# Mutating a minibinder against a DUF1488 protein

The surface covered by this binder combined β-strands with neighbouring helices, presenting leucines and aromatic rings among charged side chains. It belonged to a DUF1488 domain-containing protein from Burkholderiaceae. All structures and binding changes described here were computed from modelled interfaces rather than measured.

Target sequence: MEDSLLLEGNGYYCHCSVFEVKPGAWEASVLFERKSDHATGKTLIDGKRHKLSATFASRDEAMQAVSKYALDHAARDDTGL

Starting minibinder, 72 residues: SREARIRMRARNARLMLARIRRMRKRASGEVAELADQIIEAYERILADPAAEDGTPTVIGELWMRYLDAVMQ

The binder met the target through its first and third helices. Each variant was made from the parent, meaning the best design up to that point, and every mutation was in the binder.

## Arginine 9 to leucine and asparagine 12 to aspartate

In helix 1, Arg9 lay near the like-charged target Lys35, and Asn12 rested against target Leu6. In the computational screen, the pair was predicted to weaken binding and was dropped. No reliable pose emerged, and neither mutation could be blamed alone.

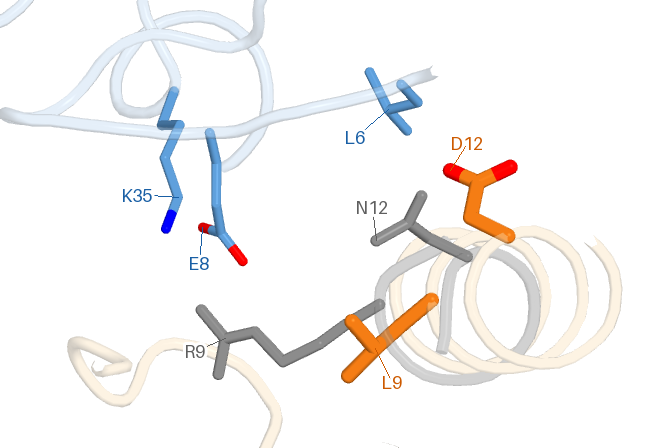
Arginine 9 to leucine and asparagine 12 to aspartate, with old side chains gray, new ones orange, and target Leu6, Glu8 and Lys35 blue. The close-ups each come from a single predicted structure, whose polar contacts are dashed; the text counts only contacts that most of the models share.

## Arginine 5 to lysine

Arg5, in helix 1, touched target Ala39. The predicted affinity with lysine roughly equalled that of the parent, which was retained. The variant could not be placed with confidence, but exchanging one long, positive side chain for another plausibly changed little.

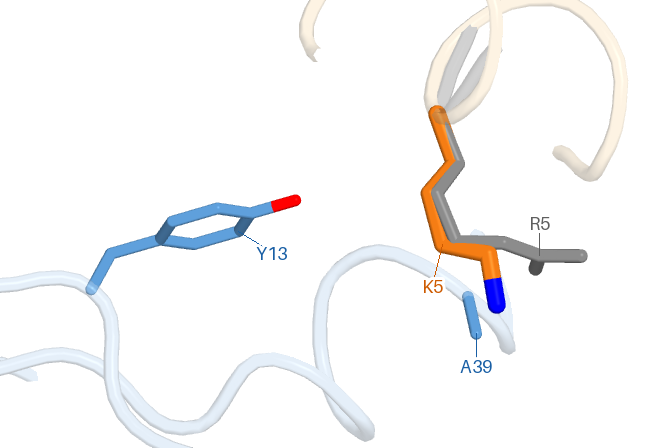
Arginine 5 to lysine, laid onto the parent's pose, with target Tyr13 and Ala39.

## Leucine 67 to lysine

Leu67, in helix 3, lay against target Gln64. With lysine there, binding was expected to be poorer, so leucine stayed. The pose was uncertain, though a charge may have been costly where a nonpolar side chain had packed.

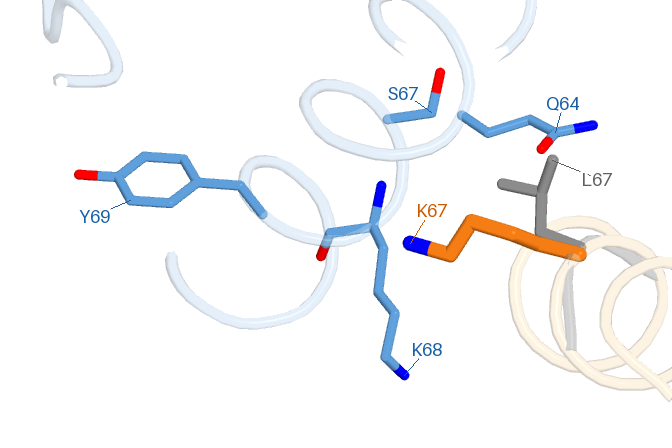
Leucine 67 to lysine, laid onto the parent's pose, with target Gln64, Ser67 and Lys68.

## Tryptophan 63 to glutamate

Trp63, in helix 3, contacted target Leu7. The modelled outcome of glutamate was a less stable complex, and it was rejected. No dependable pose was found, but losing a large hydrophobic ring was a likely cause.

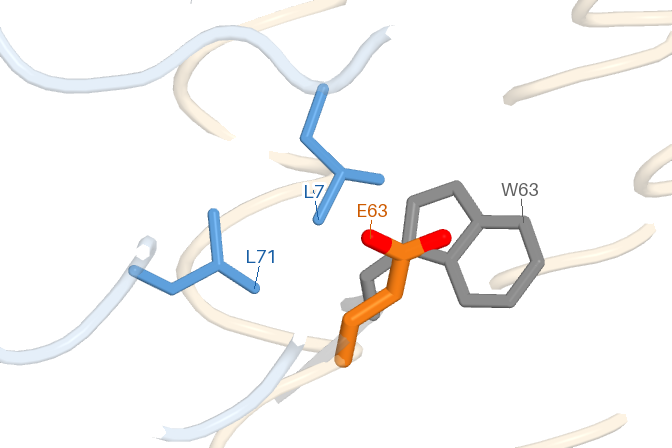
Tryptophan 63 to glutamate, with target Leu7 and Leu71.

## Arginine 5 to isoleucine

Isoleucine replaced Arg5, still beside target Ala39. The bottom line was greatly improved predicted binding, and this variant became the parent.

In a shifted pose, Ile5 nestled against target Tyr13 and His38. Binder Met8 reached target His15, binder Leu67 reached target Lys68, and binder Asn12 hydrogen-bonded to the target Leu6 backbone, although binder Arg19 lost its bond to the target Ser4 backbone. A compact hydrophobic group probably suited the rings better than arginine or lysine had.

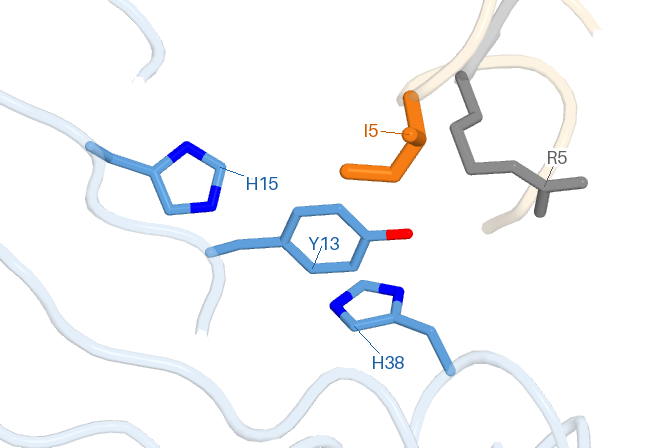
Arginine 5 to isoleucine, the old binder laid onto the new pose, with target Tyr13, His15 and His38.

## Isoleucine 5 to tyrosine

Ile5 sat against target Tyr13 and His38. Introduced there, tyrosine compromised the predicted affinity and was not kept. It retained both neighbours and added target Leu6 and His15, but binder Asn12 lost its hydrogen bond to the target backbone. The bulkier ring may have gained local contact at the expense of the helix's overall fit.

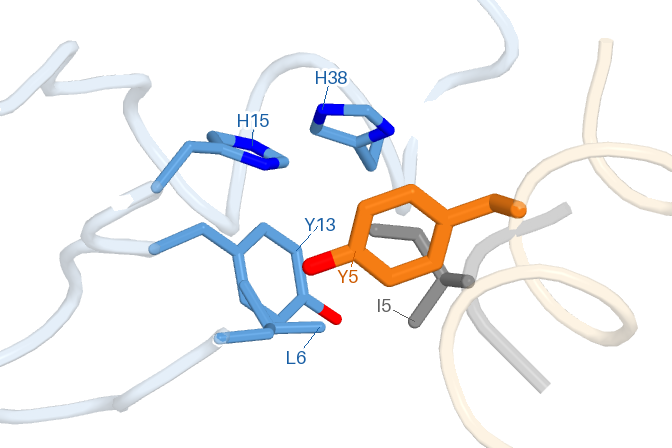
Isoleucine 5 to tyrosine, with target Leu6, Tyr13, His15 and His38.

## Methionine 23 to serine and glycine 60 to lysine

Met23, in helix 1, had no lasting target contact, while Gly60, in helix 3, grazed target Glu8 and Leu71. The screen predicted weaker binding for the pair, and the parent stood. Ser23 also lacked a steady partner, and Lys60 leaned on target Leu71. These contacts did not explain the loss.

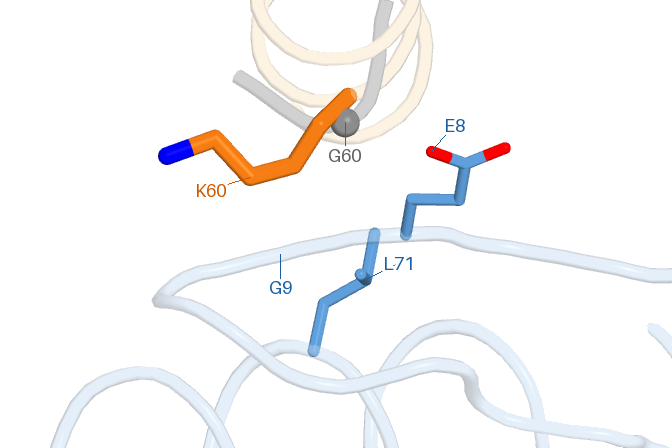
Glycine 60 to lysine, with target Glu8, Gly9 and Leu71.

## Asparagine 12 to tyrosine

Asn12 touched target Leu6 and hydrogen-bonded to its backbone. The computed affinity with tyrosine trailed the parent's, so asparagine remained. Tyr12 lay across target Ser4 and Leu6 without that bond, and binder Arg19 lost its salt bridge to target Asp3. The ring was probably too large for a close approach to the strand.

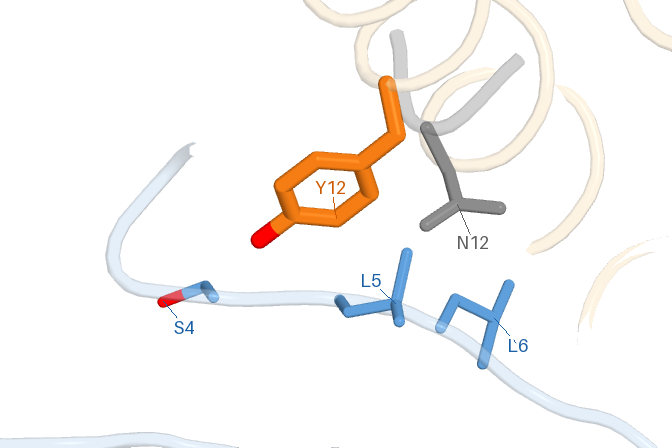
Asparagine 12 to tyrosine, with target Ser4, Leu5 and Leu6.

## Arginine 9 to glutamate

Arg9, though near target Lys35, formed a salt bridge with target Glu8 in this parent. With glutamate, binding was expected to be poorer, and arginine was retained. Glu9 faced the like charge of target Glu8, and binder Ile5 lost target Tyr13. An attraction had apparently become a repulsion.

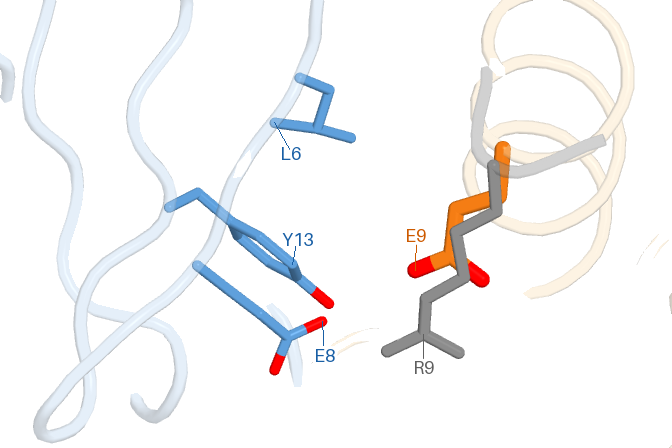
Arginine 9 to glutamate, with target Leu6, Glu8 and Tyr13.

## Arginine 11 to glutamate

Arg11, in helix 1, only brushed target Ser4. Glutamate left the modelled complex about as stable as before and was not adopted. Glu11 made no persistent contact, suggesting that the position was too peripheral for charge reversal to matter much.

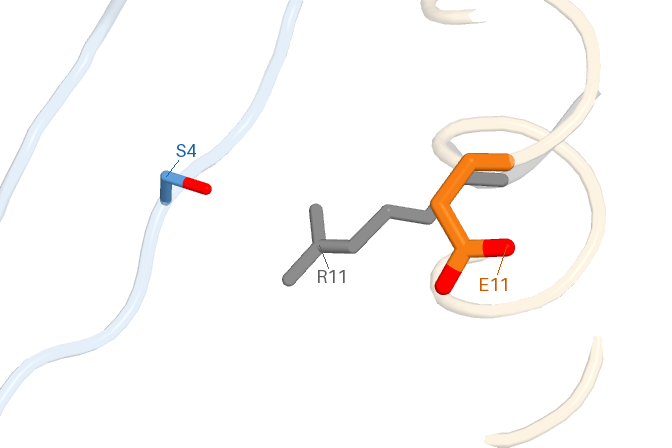
Arginine 11 to glutamate, with target Ser4.

## Asparagine 12 to aspartate and leucine 15 to asparagine

Asn12 held the target Leu6 backbone, while Leu15, a turn further along helix 1, had no steady target partner. The net prediction was improved binding, and both mutations were carried forward.

Asp12 kept the hydrogen bond and touched target Leu5, Asn15 remained unengaged, and binder Ile5 gained target Leu6. Aspartate preserved asparagine's reach, which may have suited the strand. Still, neither mutation could be credited alone, and aspartate had also appeared in an earlier losing pair.

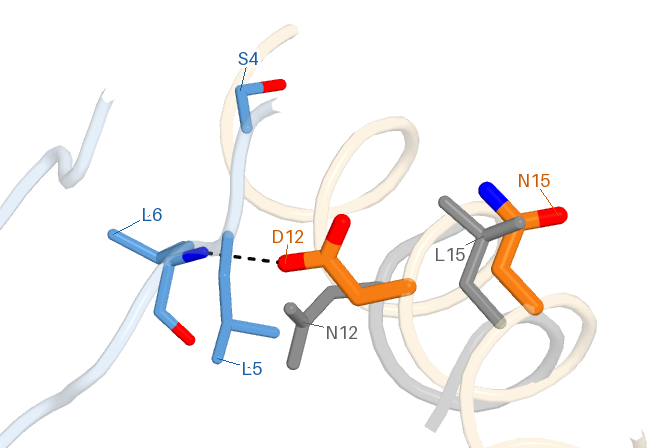
Asparagine 12 to aspartate and leucine 15 to asparagine, with target Ser4, Leu5 and Leu6.

## Methionine 16 to asparagine

Met16, in helix 1, rested on target Leu5. Introduced in its place, asparagine improved the predicted affinity, giving a new parent.

The pose shifted, and Asn16 hydrogen-bonded to the target Ser4 backbone. Binder Ser1 and target His38 formed a bond between their backbones, while some contacts lapsed, including binder Ile5 with target Leu6. A short amide probably matched the strand's exposed polar groups better than methionine.

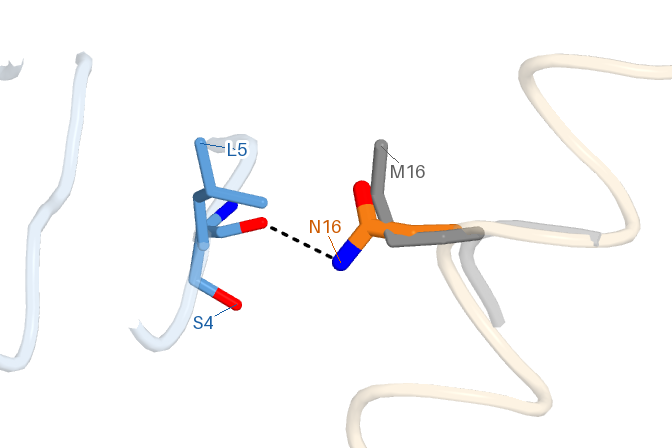
Methionine 16 to asparagine, the old binder laid onto the new pose, with target Ser4 and Leu5.

## Aspartate 12 to leucine and methionine 64 to arginine

Asp12 bonded to the target Leu6 backbone, and Met64, in helix 3, contacted target Ser67 and Lys68. In the screen, the pair was predicted to weaken binding and was discarded.

Leu12 touched target Leu6 and Tyr13, while Arg64 met target Leu71 and Ala75 and formed a salt bridge with target Asp72. However, the pose moved, and the hydrogen bonds from binder positions 1 and 12 disappeared. Those losses may have outweighed the gains, though neither mutation was isolated.

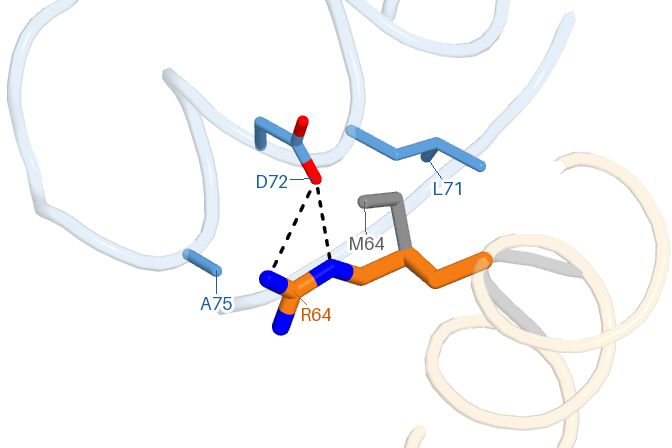
Methionine 64 to arginine, the old binder laid onto the new pose, with target Leu71, Asp72 and Ala75.

## Serine 1 to glutamine and glycine 60 to alanine

The terminal Ser1 shared a backbone hydrogen bond with target His38, and Gly60 skimmed target Leu7 and Leu71. The pair's predicted affinity fell below the parent's, and neither was kept. Ala60 contacted target Leu71, but Gln1 only grazed target His38, Gly41 and Lys42. Either the lost bond or crowding at position 60 could have been responsible.

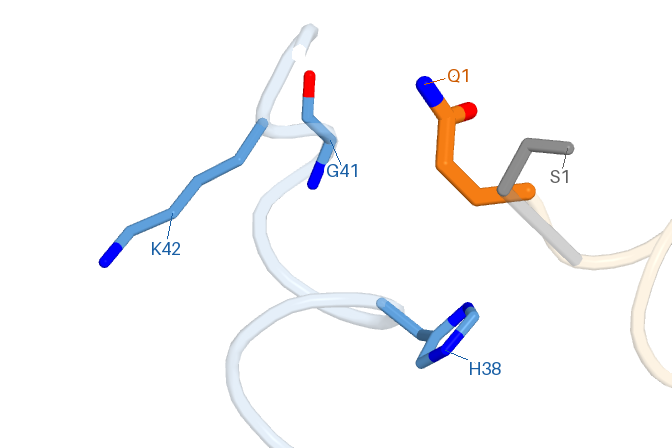
Serine 1 to glutamine, with target His38, Gly41 and Lys42.

## Tyrosine 42 to phenylalanine

Tyr42, in helix 2, made glancing contact with target Leu5. With phenylalanine, poorer binding was expected, so tyrosine stayed. Phe42 made the same faint contact, and small rearrangements elsewhere offered no clear explanation.

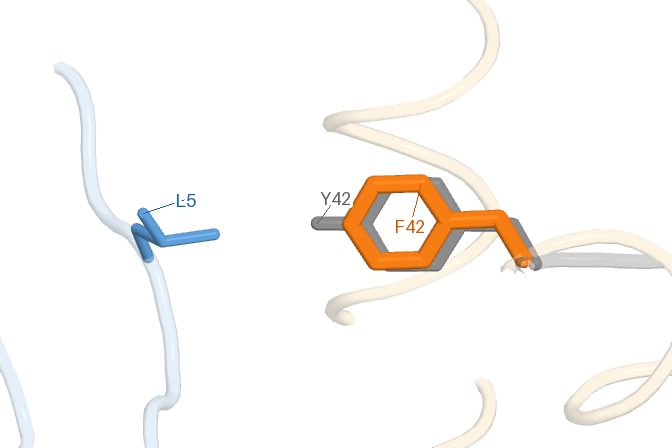
Tyrosine 42 to phenylalanine, with target Leu5.

## Methionine 8 to proline and arginine 19 to aspartate

In helix 1, Met8 lay against target His15, and Arg19 sat near the like-charged target Arg59. The computed outcome was a severely destabilized complex, and the pair was rejected.

In a different pose, Pro8 had no stable contact, while Asp19 touched target Leu5 and formed a salt bridge with target Arg59, close to the like-charged target Asp60. Proline lacks the backbone hydrogen that helices rely on and may have distorted helix 1, but its effect was not tested separately.

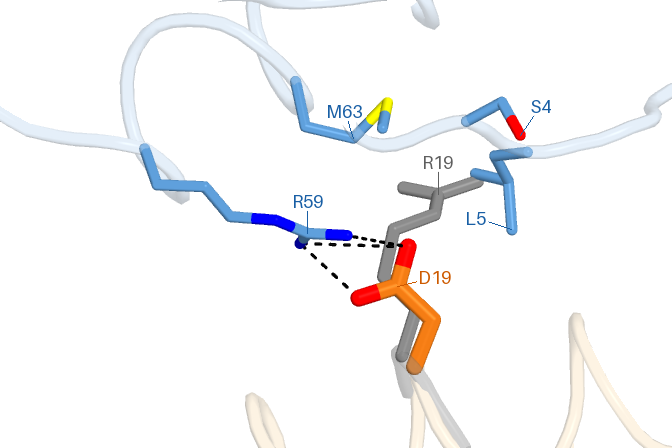
Arginine 19 to aspartate, the old binder laid onto the new pose, with target Ser4, Leu5, Arg59 and Met63.

## Threonine 57 to proline

Thr57, early in helix 3, lightly touched target Glu8. The bottom line on proline was far poorer predicted binding, and threonine remained. Pro57 had no steady partner. Binder Thr55 gained hydrogen bonds to target Glu8, while binder Ser1 lost its bond to target His38. A second proline directly after binder Pro56 may have strained the start of the helix.

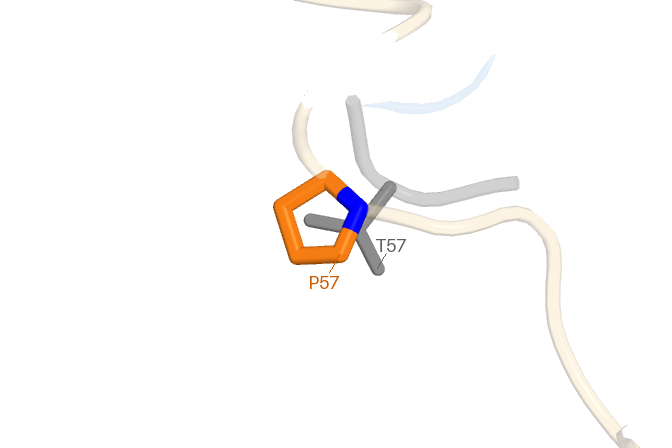
Threonine 57 to proline, the old binder laid onto the new pose, with no target residue near enough to draw.

## Leucine 67 to tryptophan

Leu67 now contacted target Asp60, Met63 and Gln64. Introduced here, tryptophan improved the modelled affinity and was carried forward. Trp67 spread over target Met63, Gln64 and Ser67, and binder Asp12 regained target Leu5. The broad ring probably covered this helical surface better than leucine, without lysine's charge.

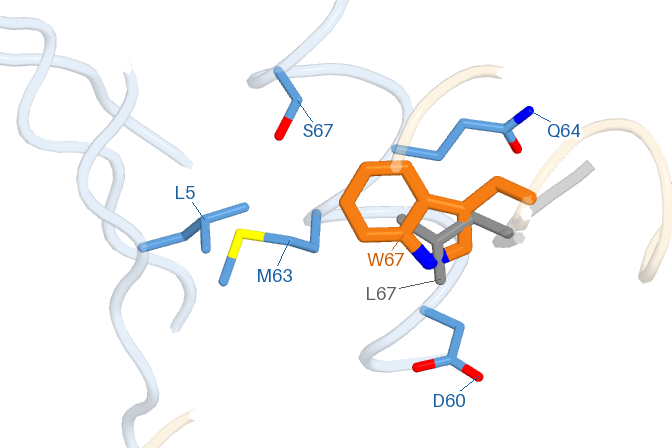
Leucine 67 to tryptophan, with target Asp60, Met63, Gln64 and Ser67.

## Aspartate 12 to glutamate

Asp12 touched target Leu5 and Leu6 and bonded to the latter's backbone. The screen predicted much weaker binding with glutamate, so aspartate stayed. Glu12 still touched target Leu6 but hydrogen-bonded to target Ser4 instead, and binder Arg19 lost its packing against target Asp3. Since the charge was unchanged, the extra methylene group was the likely cause.

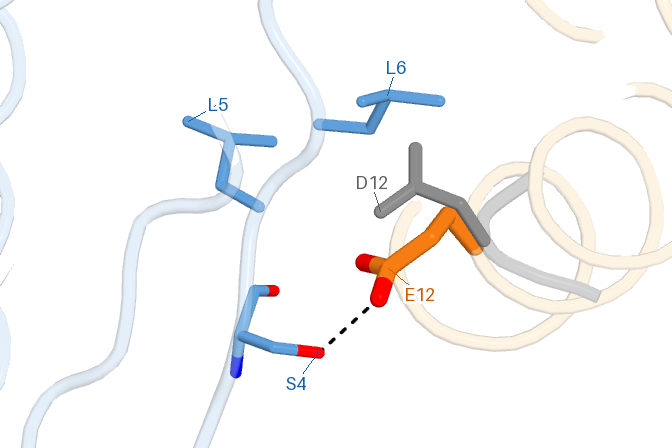
Aspartate 12 to glutamate, with target Ser4, Leu5 and Leu6.

## The resulting design

The best design overall: SREAIIRMRARDARNNLARIRRMRKRASGEVAELADQIIEAYERILADPAAEDGTPTVIGELWMRYWDAVMQ

It carried arginine 5 to isoleucine, asparagine 12 to aspartate, leucine 15 to asparagine, methionine 16 to asparagine and leucine 67 to tryptophan. Its interface was modelled with confidence, and its predicted binding was far better than the starting design's.

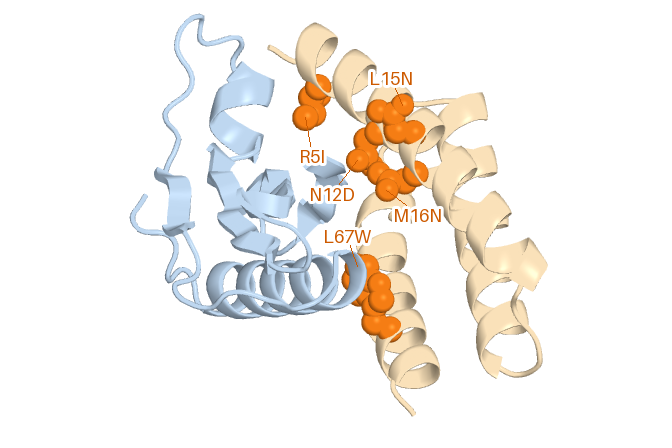
The final complex, with the target pale blue, the binder pale orange and the mutated side chains as orange spheres.

## What this target wanted from a binder

On binder helix 1, the predictions favored a compact hydrophobic residue at position 5 against target Tyr13, and arginine at 9 opposite target Glu8. They also favored short polar side chains at 12 and 16, bonding to the backbone of target Leu6 and Ser4. On helix 3, they favored tryptophan at 63, beside the target's strand leucines, and at 67, across the target helix around Gln64.

The predictions argued against larger residues at binder position 12, tyrosine at 5, glutamate at 9 or 63, lysine at 67, phenylalanine at 42 and new prolines in the interface helices. Glycine at 60 and methionine at 8 and 64 seemed worth keeping, although they were changed only in pairs. Extra contacts or a new salt bridge did not ensure better predicted binding, particularly when hydrogen bonds to the target backbone were lost.